User: What chemical problem does this site pose? The target is a Natrialbaceae protein annotated as a Tat (twin-arginine translocation) pathway signal sequence, possibly one domain of it.

Target sequence: MVSRRNLLTSIATLTSATLAGCSTFLEEESDRHYANMYNGAEKPHDFVVTVTNKAGETIFDHEYELGARSADENRIIDGTPREVTVTIDDTNPVQFPWAPRDGVGTYPEDGCSEGTSASLVIYYQMATEEEITPIYGCATVRDQ

Starting binder, 64 residues: MRVRVFLGRIRLEDGTYTVPPPVLIGPEDYNLSDEELVKLAAEKYGEAAKHPNFSIRSLYADVQ

Predicted starting complex, target first:
């Protein structure tokens, strides 16, 4: 296909490729989001990222052990995010709402296009020490 | 005032990334196309952008 994004072909093998996949695809695509953790510090840090939905249920919980100036990308959040909590080196959690439309980044007002879904970069010390910067965009749901 | 943030990174063999400082592009360059902005960001990354596993994760824009 001739889409310049390749993203529009993100479901290229999905419509009839697997019988169970059709049901799973619909559920996962509608509720799939992505987390990315960036350590902008010149030192290693441990980050625990927890995401909850509006019912307060944990839909993502991951510990990132990141060296200086390193990142881990594209971990799946299954569900509808409401709030993000980041704990840095087991101290002083930072909490912020999941707010792609009101946040920094390229998340469009009408939401991500078909075959893509909301993606959050959590950037530690992007500009200043001890500051978490959430940056929102869209990521391809299939292999990127 | 708005800025556009570009997140360059270099993929390592273990699947994680080395992340140089982000590139910020201010309003004085907003008349550039998205393609020109990506090229400008790569230029600002300098030596990091020469690495074969370098890529810019995303293009960020604030539009009013």
């Amino acid at each position: 296909m001739v889409s310049r994004r390749n993203l529009l072909t993100s479901i290229a093998t999905l419509t009839s490729a697997t019988l169970a996949g059709c049901s799973t695809f619909l559920e996962e695509e509608s509720d799939r989001h992505y987390a990315n953790m960036y350590n902008g510090a010149e030192k290693p840090h441990d980050f625990v990222v927890t995401v909850t939905n509006k019912a307060g249920e944990t839909i993502f919980d991951h510990e990132y052990e990141l060296g200086a100036r390193s990142a881990d990308e594209n971990r799946i959040i299954d569900g509808t995010p409401r709030e993000v909590t980041v704990t840095i080196d087991d101290t002083n959690p930072v909490q912020f709402p999941w707010a792609p439309r009101d946040g920094v980044g390229t998340y469009p007002e009408d939401g991500c296009s078909e075959g893509t879904s909301a993606s959050l970069v959590i950037y530690y010390q992007m500009a200043t020490e001890e500051e978490i910067t959430p940056i929102y965009g869209c990521a391809t749901v299939r292999d990127q | 005032m708005r800025v556009r943030v570009f997140l360059g990174r270099i993929r390592l063999e273990d699947g994680t990334y080395t992340v140089p400082p982000p590139v910020l592009i201010g309003p004085e360059d907003y008349n550039l196309s998205d393609e020109e902005l990506v090229k400008l960001a790569a230029e600002k990354y300098g030596e990091a952008a020469k690495h074969p596993n370098f890529s810019i994760r995303s293009l960020y824009a604030d539009v009013q």

Advisor: The site mixes strands and loops, with aromatic and aliphatic side chains alongside charged ones. A binder has to cover the greasy parts while giving any polar group it buries a partner. All structures and binding outcomes here are computed estimates, and none has been measured.

User: The starting binder is our working design, and each trial is compared with the best so far. What happens with Arg9His and Tyr17Lys?

Advisor: Predicted affinity falls sharply. Binder Arg9, in strand 1, forms a salt bridge with target Glu73, while Tyr17, in strand 2, hydrogen-bonds to Glu73 and pairs backbones with target Ala71. The edited binder cannot be placed reliably, so its contacts are unknown and neither edit can be singled out.

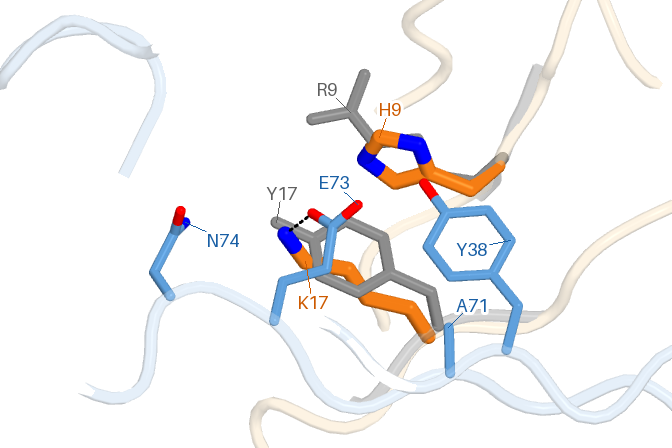
Arg9His and Tyr17Lys near target Tyr38, Ala71 and Glu73, with old side chains gray, new ones orange and target residues blue. Throughout, dashed lines are the polar contacts of just the one model drawn; some don't hold up in repeat predictions, and the text doesn't count them.

User: What about Leu7Phe, in strand 1?

Advisor: It lowers predicted affinity. Leucine rests against target Tyr38 and Tyr123, and phenylalanine keeps both while adding Ile135. The contacts don't explain the loss, and Leu7 stays.

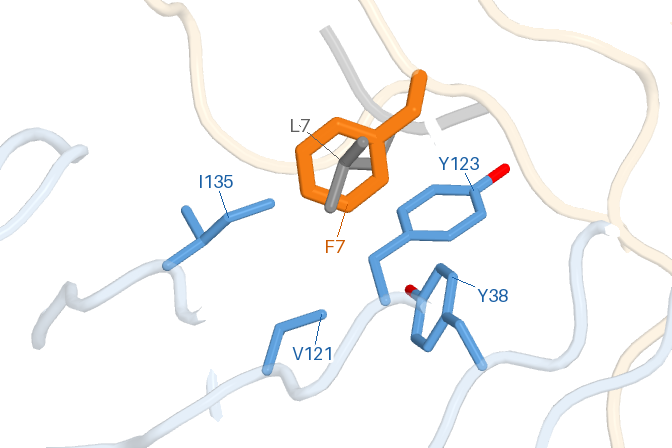
Leu7Phe with target Tyr38, Val121, Tyr123 and Ile135.

User: And Ala61Tyr, in strand 5?

Advisor: Predicted affinity holds about level, so the edit is not kept. Alanine has no consistent target contact, and tyrosine only grazes target Val104. Elsewhere, binder Tyr17 loses its hydrogen bond to target Glu73.

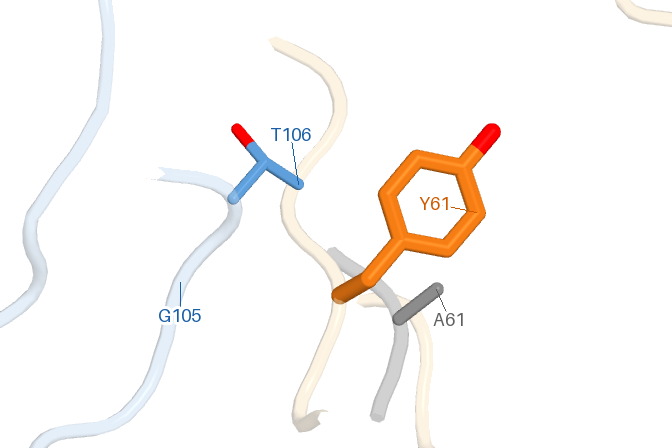
Ala61Tyr beside target Gly105 and Thr106.

User: What does Ser58Pro do?

Advisor: Predicted affinity rises, and Pro58 joins the working design. Serine in this loop makes no lasting target contact, proline just brushes target Thr106, and binder Pro22 loses target Tyr123. Proline restricts the backbone, so the gain may come from holding the loop in a useful shape.

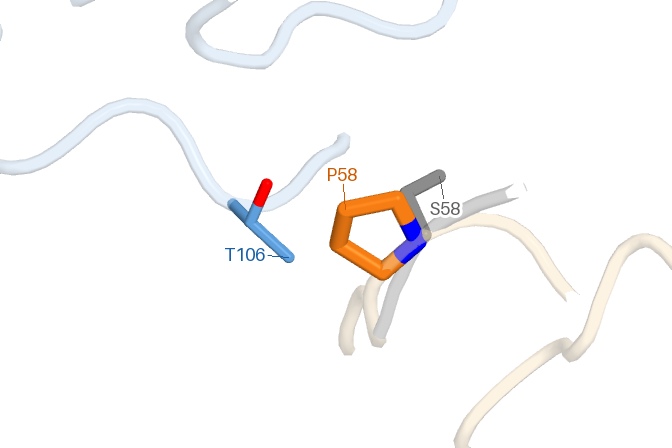
Ser58Pro beside target Thr106.

User: Next is Val19Ile, in the loop after strand 2.

Advisor: There is little change in predicted affinity, and Val19 stays. Both residues lie against target Tyr38, Arg69 and Ser70 and hydrogen-bond to Arg69 through their backbone. The longer isoleucine simply trades target Ala71 for Tyr123.

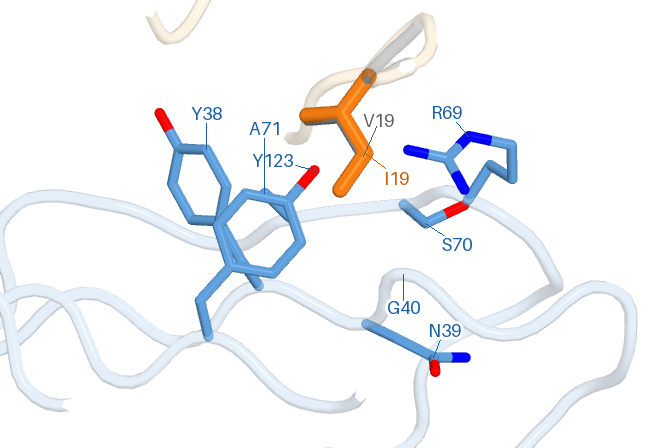
Val19Ile among target Tyr38, Arg69, Ser70, Ala71 and Tyr123.

User: How do Tyr17Gln and Tyr60Gln fare together?

Advisor: Predicted affinity falls, so both are dropped. Binder Gln17 keeps the hydrogen bonds to target Ala71 and Glu73 but no longer nestles against Ala71. In the loop, Gln60 loses tyrosine's contact with target Thr106. Losing either ring's broad surface could be responsible.

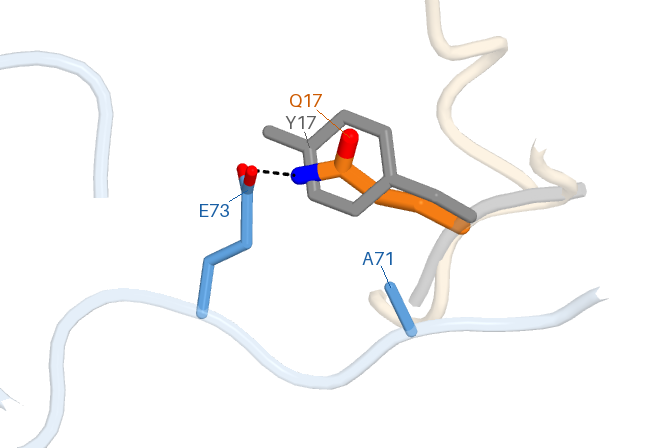
Tyr17Gln with target Ala71 and Glu73.

User: And the loop edits Arg57Val and Tyr60Ala?

Advisor: The pair lowers predicted affinity and is set aside. Binder Arg57 forms a salt bridge with target Glu73 and leans on Val121, whereas short, neutral valine only skims Tyr38 and Glu73. Binder Ala60 hardly reaches target Thr106. Lost charge pairing and lost packing may both contribute.

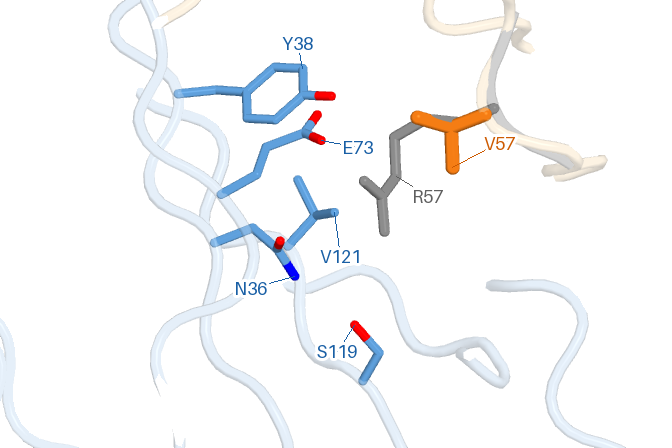
Arg57Val with target Tyr38, Glu73 and Val121.

User: What about Ala61Ser?

Advisor: Predicted affinity falls, and Ala61 remains. Alanine now grazes target Val104 and Gly105; serine does likewise and also brushes Thr106, while binder Val63 gains contact with Val104. These small shifts offer no clear explanation.

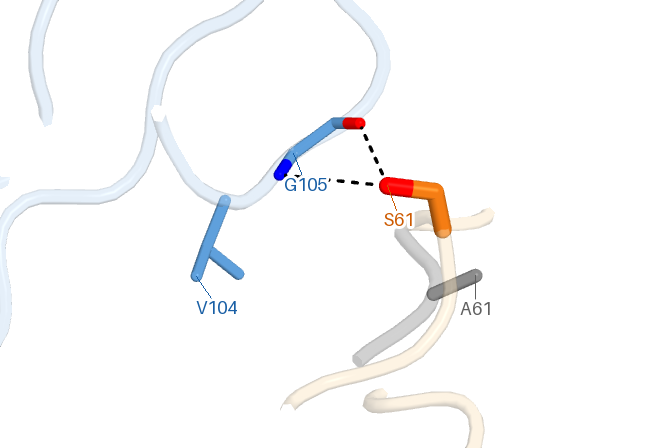
Ala61Ser beside target Val104 and Gly105.

User: What comes of the loop edits Pro20Ala and Tyr60Trp?

Advisor: A large fall in predicted affinity rules them out. Binder Ala20 loses proline's backbone hydrogen bond to target Arg69, although Trp60 still meets target Thr106. Binder Tyr17 loses its hydrogen bond to target Glu73, and Arg57 leaves target Val121, which binder Leu7 and Leu59 now touch. The new packing apparently fails to compensate.

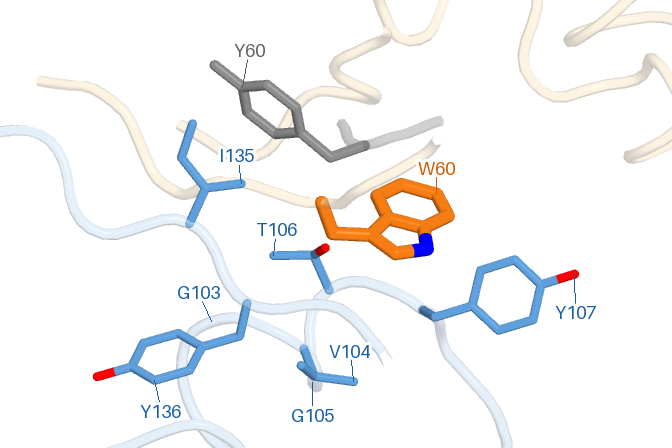
Tyr60Trp with target Gly105, Thr106 and Ile135.

User: And Ala61Leu?

Advisor: Predicted affinity falls steeply, so alanine stays. Leucine turns glancing contacts into real packing against target Val104 and Met126. That looks chemically suitable, and the contacts leave the loss unexplained.

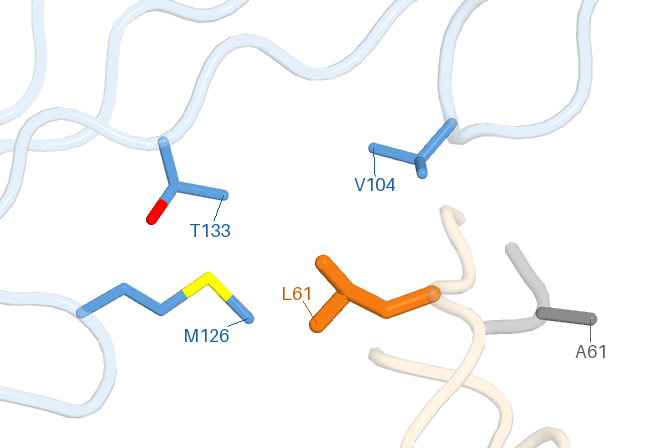
Ala61Leu with target Val104 and Met126.

User: What happens with Leu7Phe and Leu12Arg, both in strand 1?

Advisor: Predicted affinity rises, and both enter the working design. Binder Leu12 has no regular target contact, but arginine's long polar side chain can reach out, and it hydrogen-bonds to target Ser70. Phe7 leaves target Tyr38, keeps Tyr123 and adds Met126 and Ile135, while binder Leu59 gains target Val121. Leu7Phe alone was unfavorable, which hints that Arg12 helps, but that earlier trial also lacked Pro58.

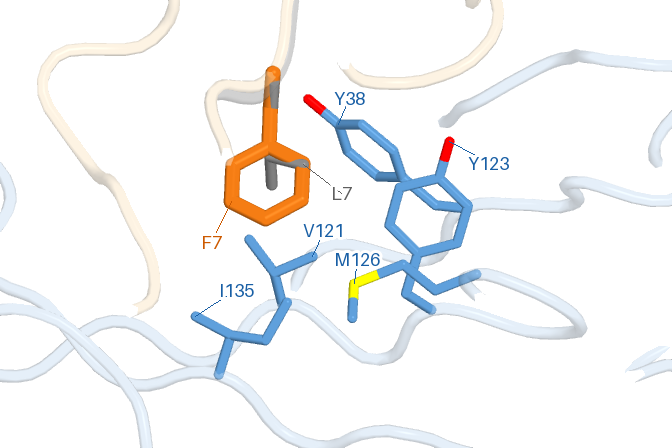
Leu7Phe with target Tyr38, Tyr123, Met126 and Ile135.

User: What does the loop edit Leu59Gly do?

Advisor: It brings a large fall in predicted affinity and is discarded. Binder Leu59 sits against target Thr106, Val121 and Ile135, while glycine keeps only a faint touch on Thr106. Removing the side chain probably uncovers this hydrophobic patch and may loosen the loop.

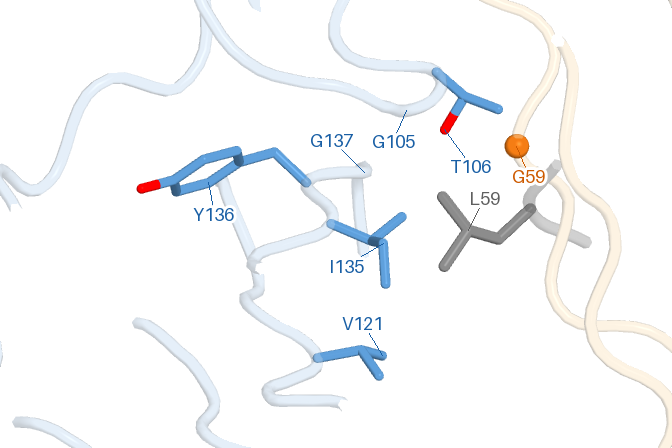
Leu59Gly with target Thr106, Val121 and Ile135.

User: And Val5Pro with Pro20Leu?

Advisor: Predicted affinity falls sharply, and neither is kept. The binder shifts on the target. Unlike valine, binder Pro5 meets target Ile135, and position 20's backbone hydrogen bond moves from target Arg69 to Tyr123. Binder Leu59 loses target Val121, and Tyr60 loses Thr106. Proline might distort strand 1, or the loop might need Pro20's rigidity.

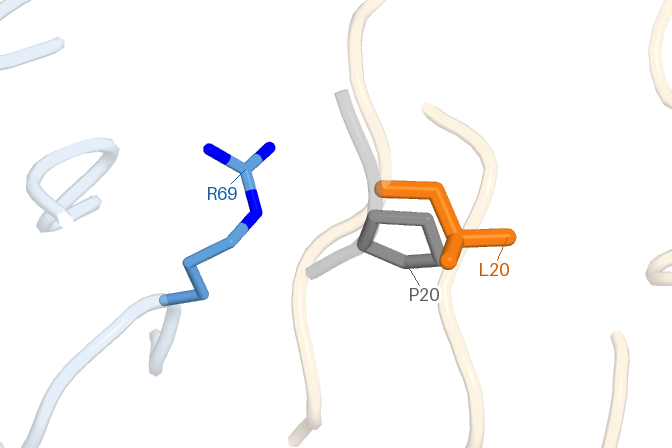
Pro20Leu beside target Arg69.

User: How about Tyr60Leu and Asp62Met?

Advisor: Again predicted affinity falls far, leaving the working design unchanged. Binder Leu60 gives up target Thr106 and only grazes Cys138, and Leu59 loses Thr106 too. In strand 5, Met62 settles against target Gly105, where aspartate only brushed Val104. Uncovering Thr106 is a plausible cost, though either edit could cause it.

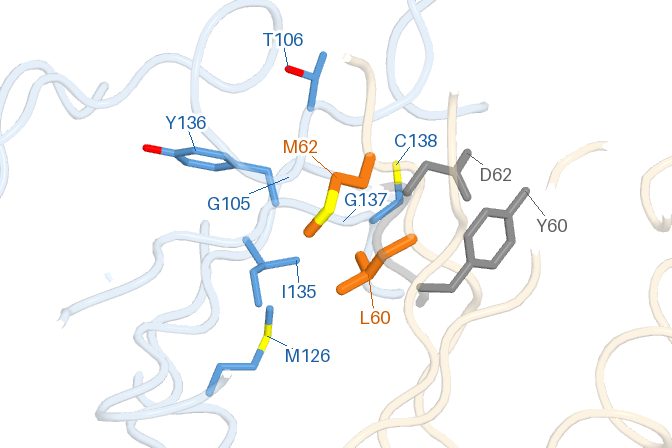
Tyr60Leu and Asp62Met with target Gly105, Thr106 and Cys138.

User: What does Val19Ile do in the present working design?

Advisor: Predicted affinity is about the same, so valine remains. Isoleucine preserves the contacts with target Tyr38, Arg69 and Ser70 and adds Tyr123. The site seems to accept either branched side chain.

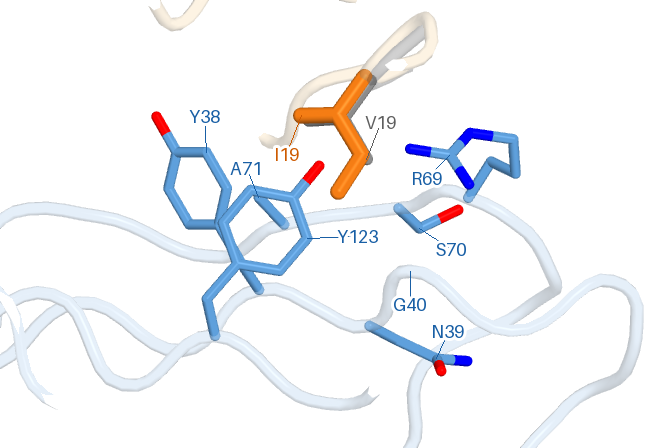
Val19Ile with target Tyr38, Arg69, Ser70 and Tyr123.

User: And Leu59Gly with Ala61Leu?

Advisor: Predicted affinity falls heavily, and the pair is dropped. Binder Gly59 again abandons target Val121 and Ile135. Leu61 reaches target Met126 and binder Tyr60 pairs backbones with target Gly105, but neither appears to replace the missing leucine.

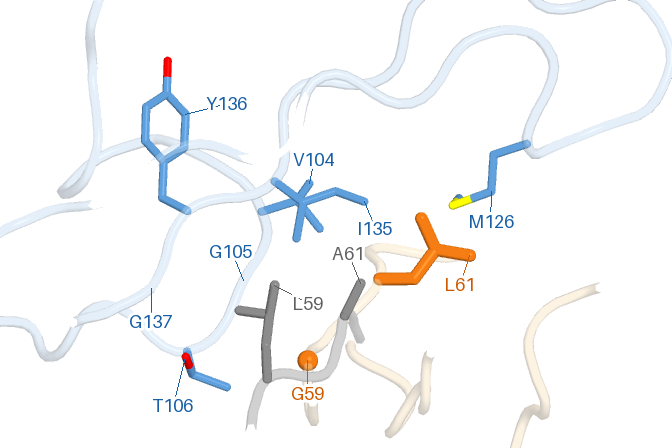
Leu59Gly and Ala61Leu with target Thr106, Val121, Met126 and Ile135.

User: What about Val19Ile with Ala61Leu?

Advisor: Predicted affinity rises, and both join the working design. Binder Ile19 adds target Ala71 and Tyr123 to valine's contacts, and Leu61 covers target Val104 and Met126, beyond alanine's light touch. Binder Pro22 regains target Tyr123, and Arg57 adds hydrogen bonds to target Asn36 and Ser119. Neither edit helped alone, though Ala61Leu was tried singly before Phe7 and Arg12 arrived. Together they may seat the whole binder better.

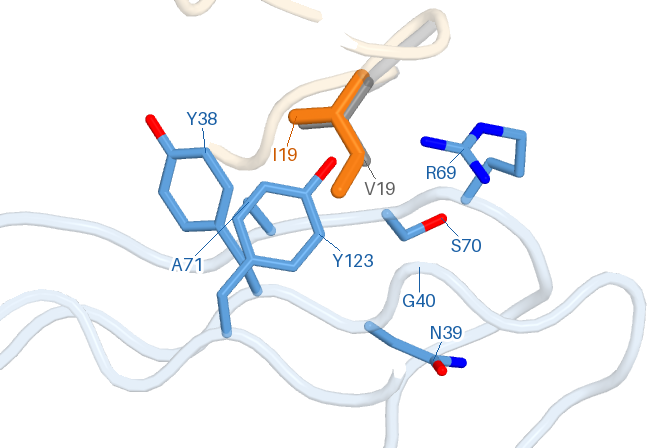
Val19Ile among target Tyr38, Arg69, Ser70, Ala71 and Tyr123.

User: And Tyr17Trp with Leu61Lys?

Advisor: Predicted affinity falls sharply, so neither is kept. Binder Trp17 retains the backbone pairing with target Ala71, adds packing there and hydrogen-bonds to Glu73. Like leucine, Lys61 lies against target Val104 and Met126. A charge beside those hydrophobic residues could be costly, but the contacts don't settle the cause.

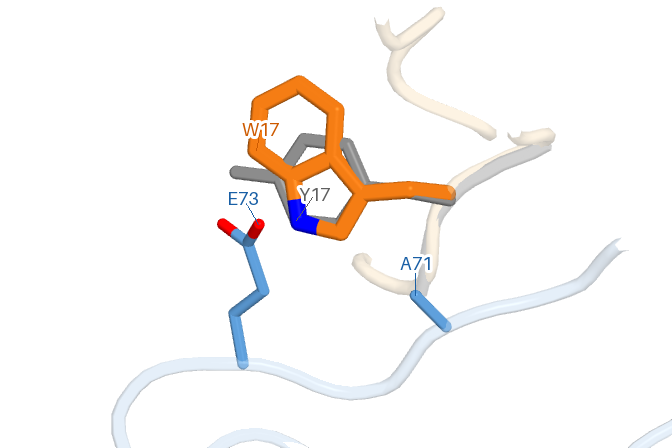
Tyr17Trp with target Ala71 and Glu73.

User: Which design is best overall?

Advisor: It is the one carrying Leu7Phe, Leu12Arg, Val19Ile, Ser58Pro and Ala61Leu. Its predicted affinity is far above the start's, and its interface is modelled with confidence.

Final sequence: MRVRVFFGRIRREDGTYTIPPPVLIGPEDYNLSDEELVKLAAEKYGEAAKHPNFSIRPLYLDVQ

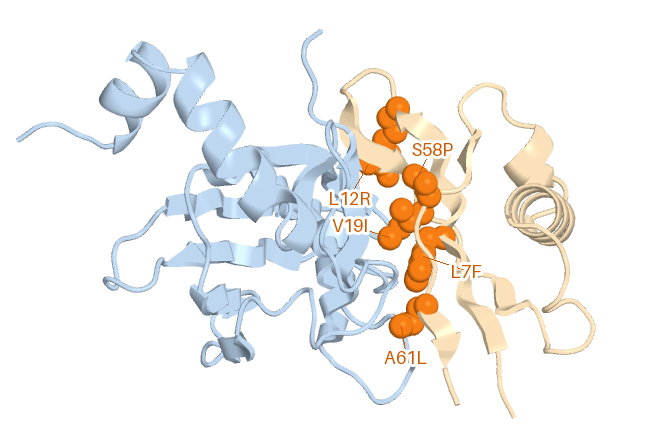
The final complex, with the target pale blue, the binder pale orange and side chains that differ from the start as orange spheres.

User: So what does this target want from a binder?

Advisor: The predictions favor hydrophobic cover framed by polar contacts. Binder Leu59 has the clearest support, covering target Thr106, Val121 and Ile135. Nearby, they favor proline at binder position 58 and tyrosine at 60, although Tyr60 was only ever replaced alongside another edit. Binder Phe7 against target Tyr123, Met126 and Ile135, and Leu61 against Val104 and Met126, are favored only in combination with other edits.

On the polar side, the favored design pairs binder Arg9 and Arg57 with target Glu73, and Arg12 with Ser70. Binder Tyr17 and a branched hydrophobic residue at 19 make backbone hydrogen bonds to target Ala71 and Arg69, respectively.

The predictions disfavor glycine at binder position 59, serine at 61, and the tested pairs that replace Arg9, Tyr17, Pro20, Arg57 or Tyr60. Extra contact alone is a poor guide, because the same side chain can accompany a rise or a fall in predicted affinity depending on the rest of the binder.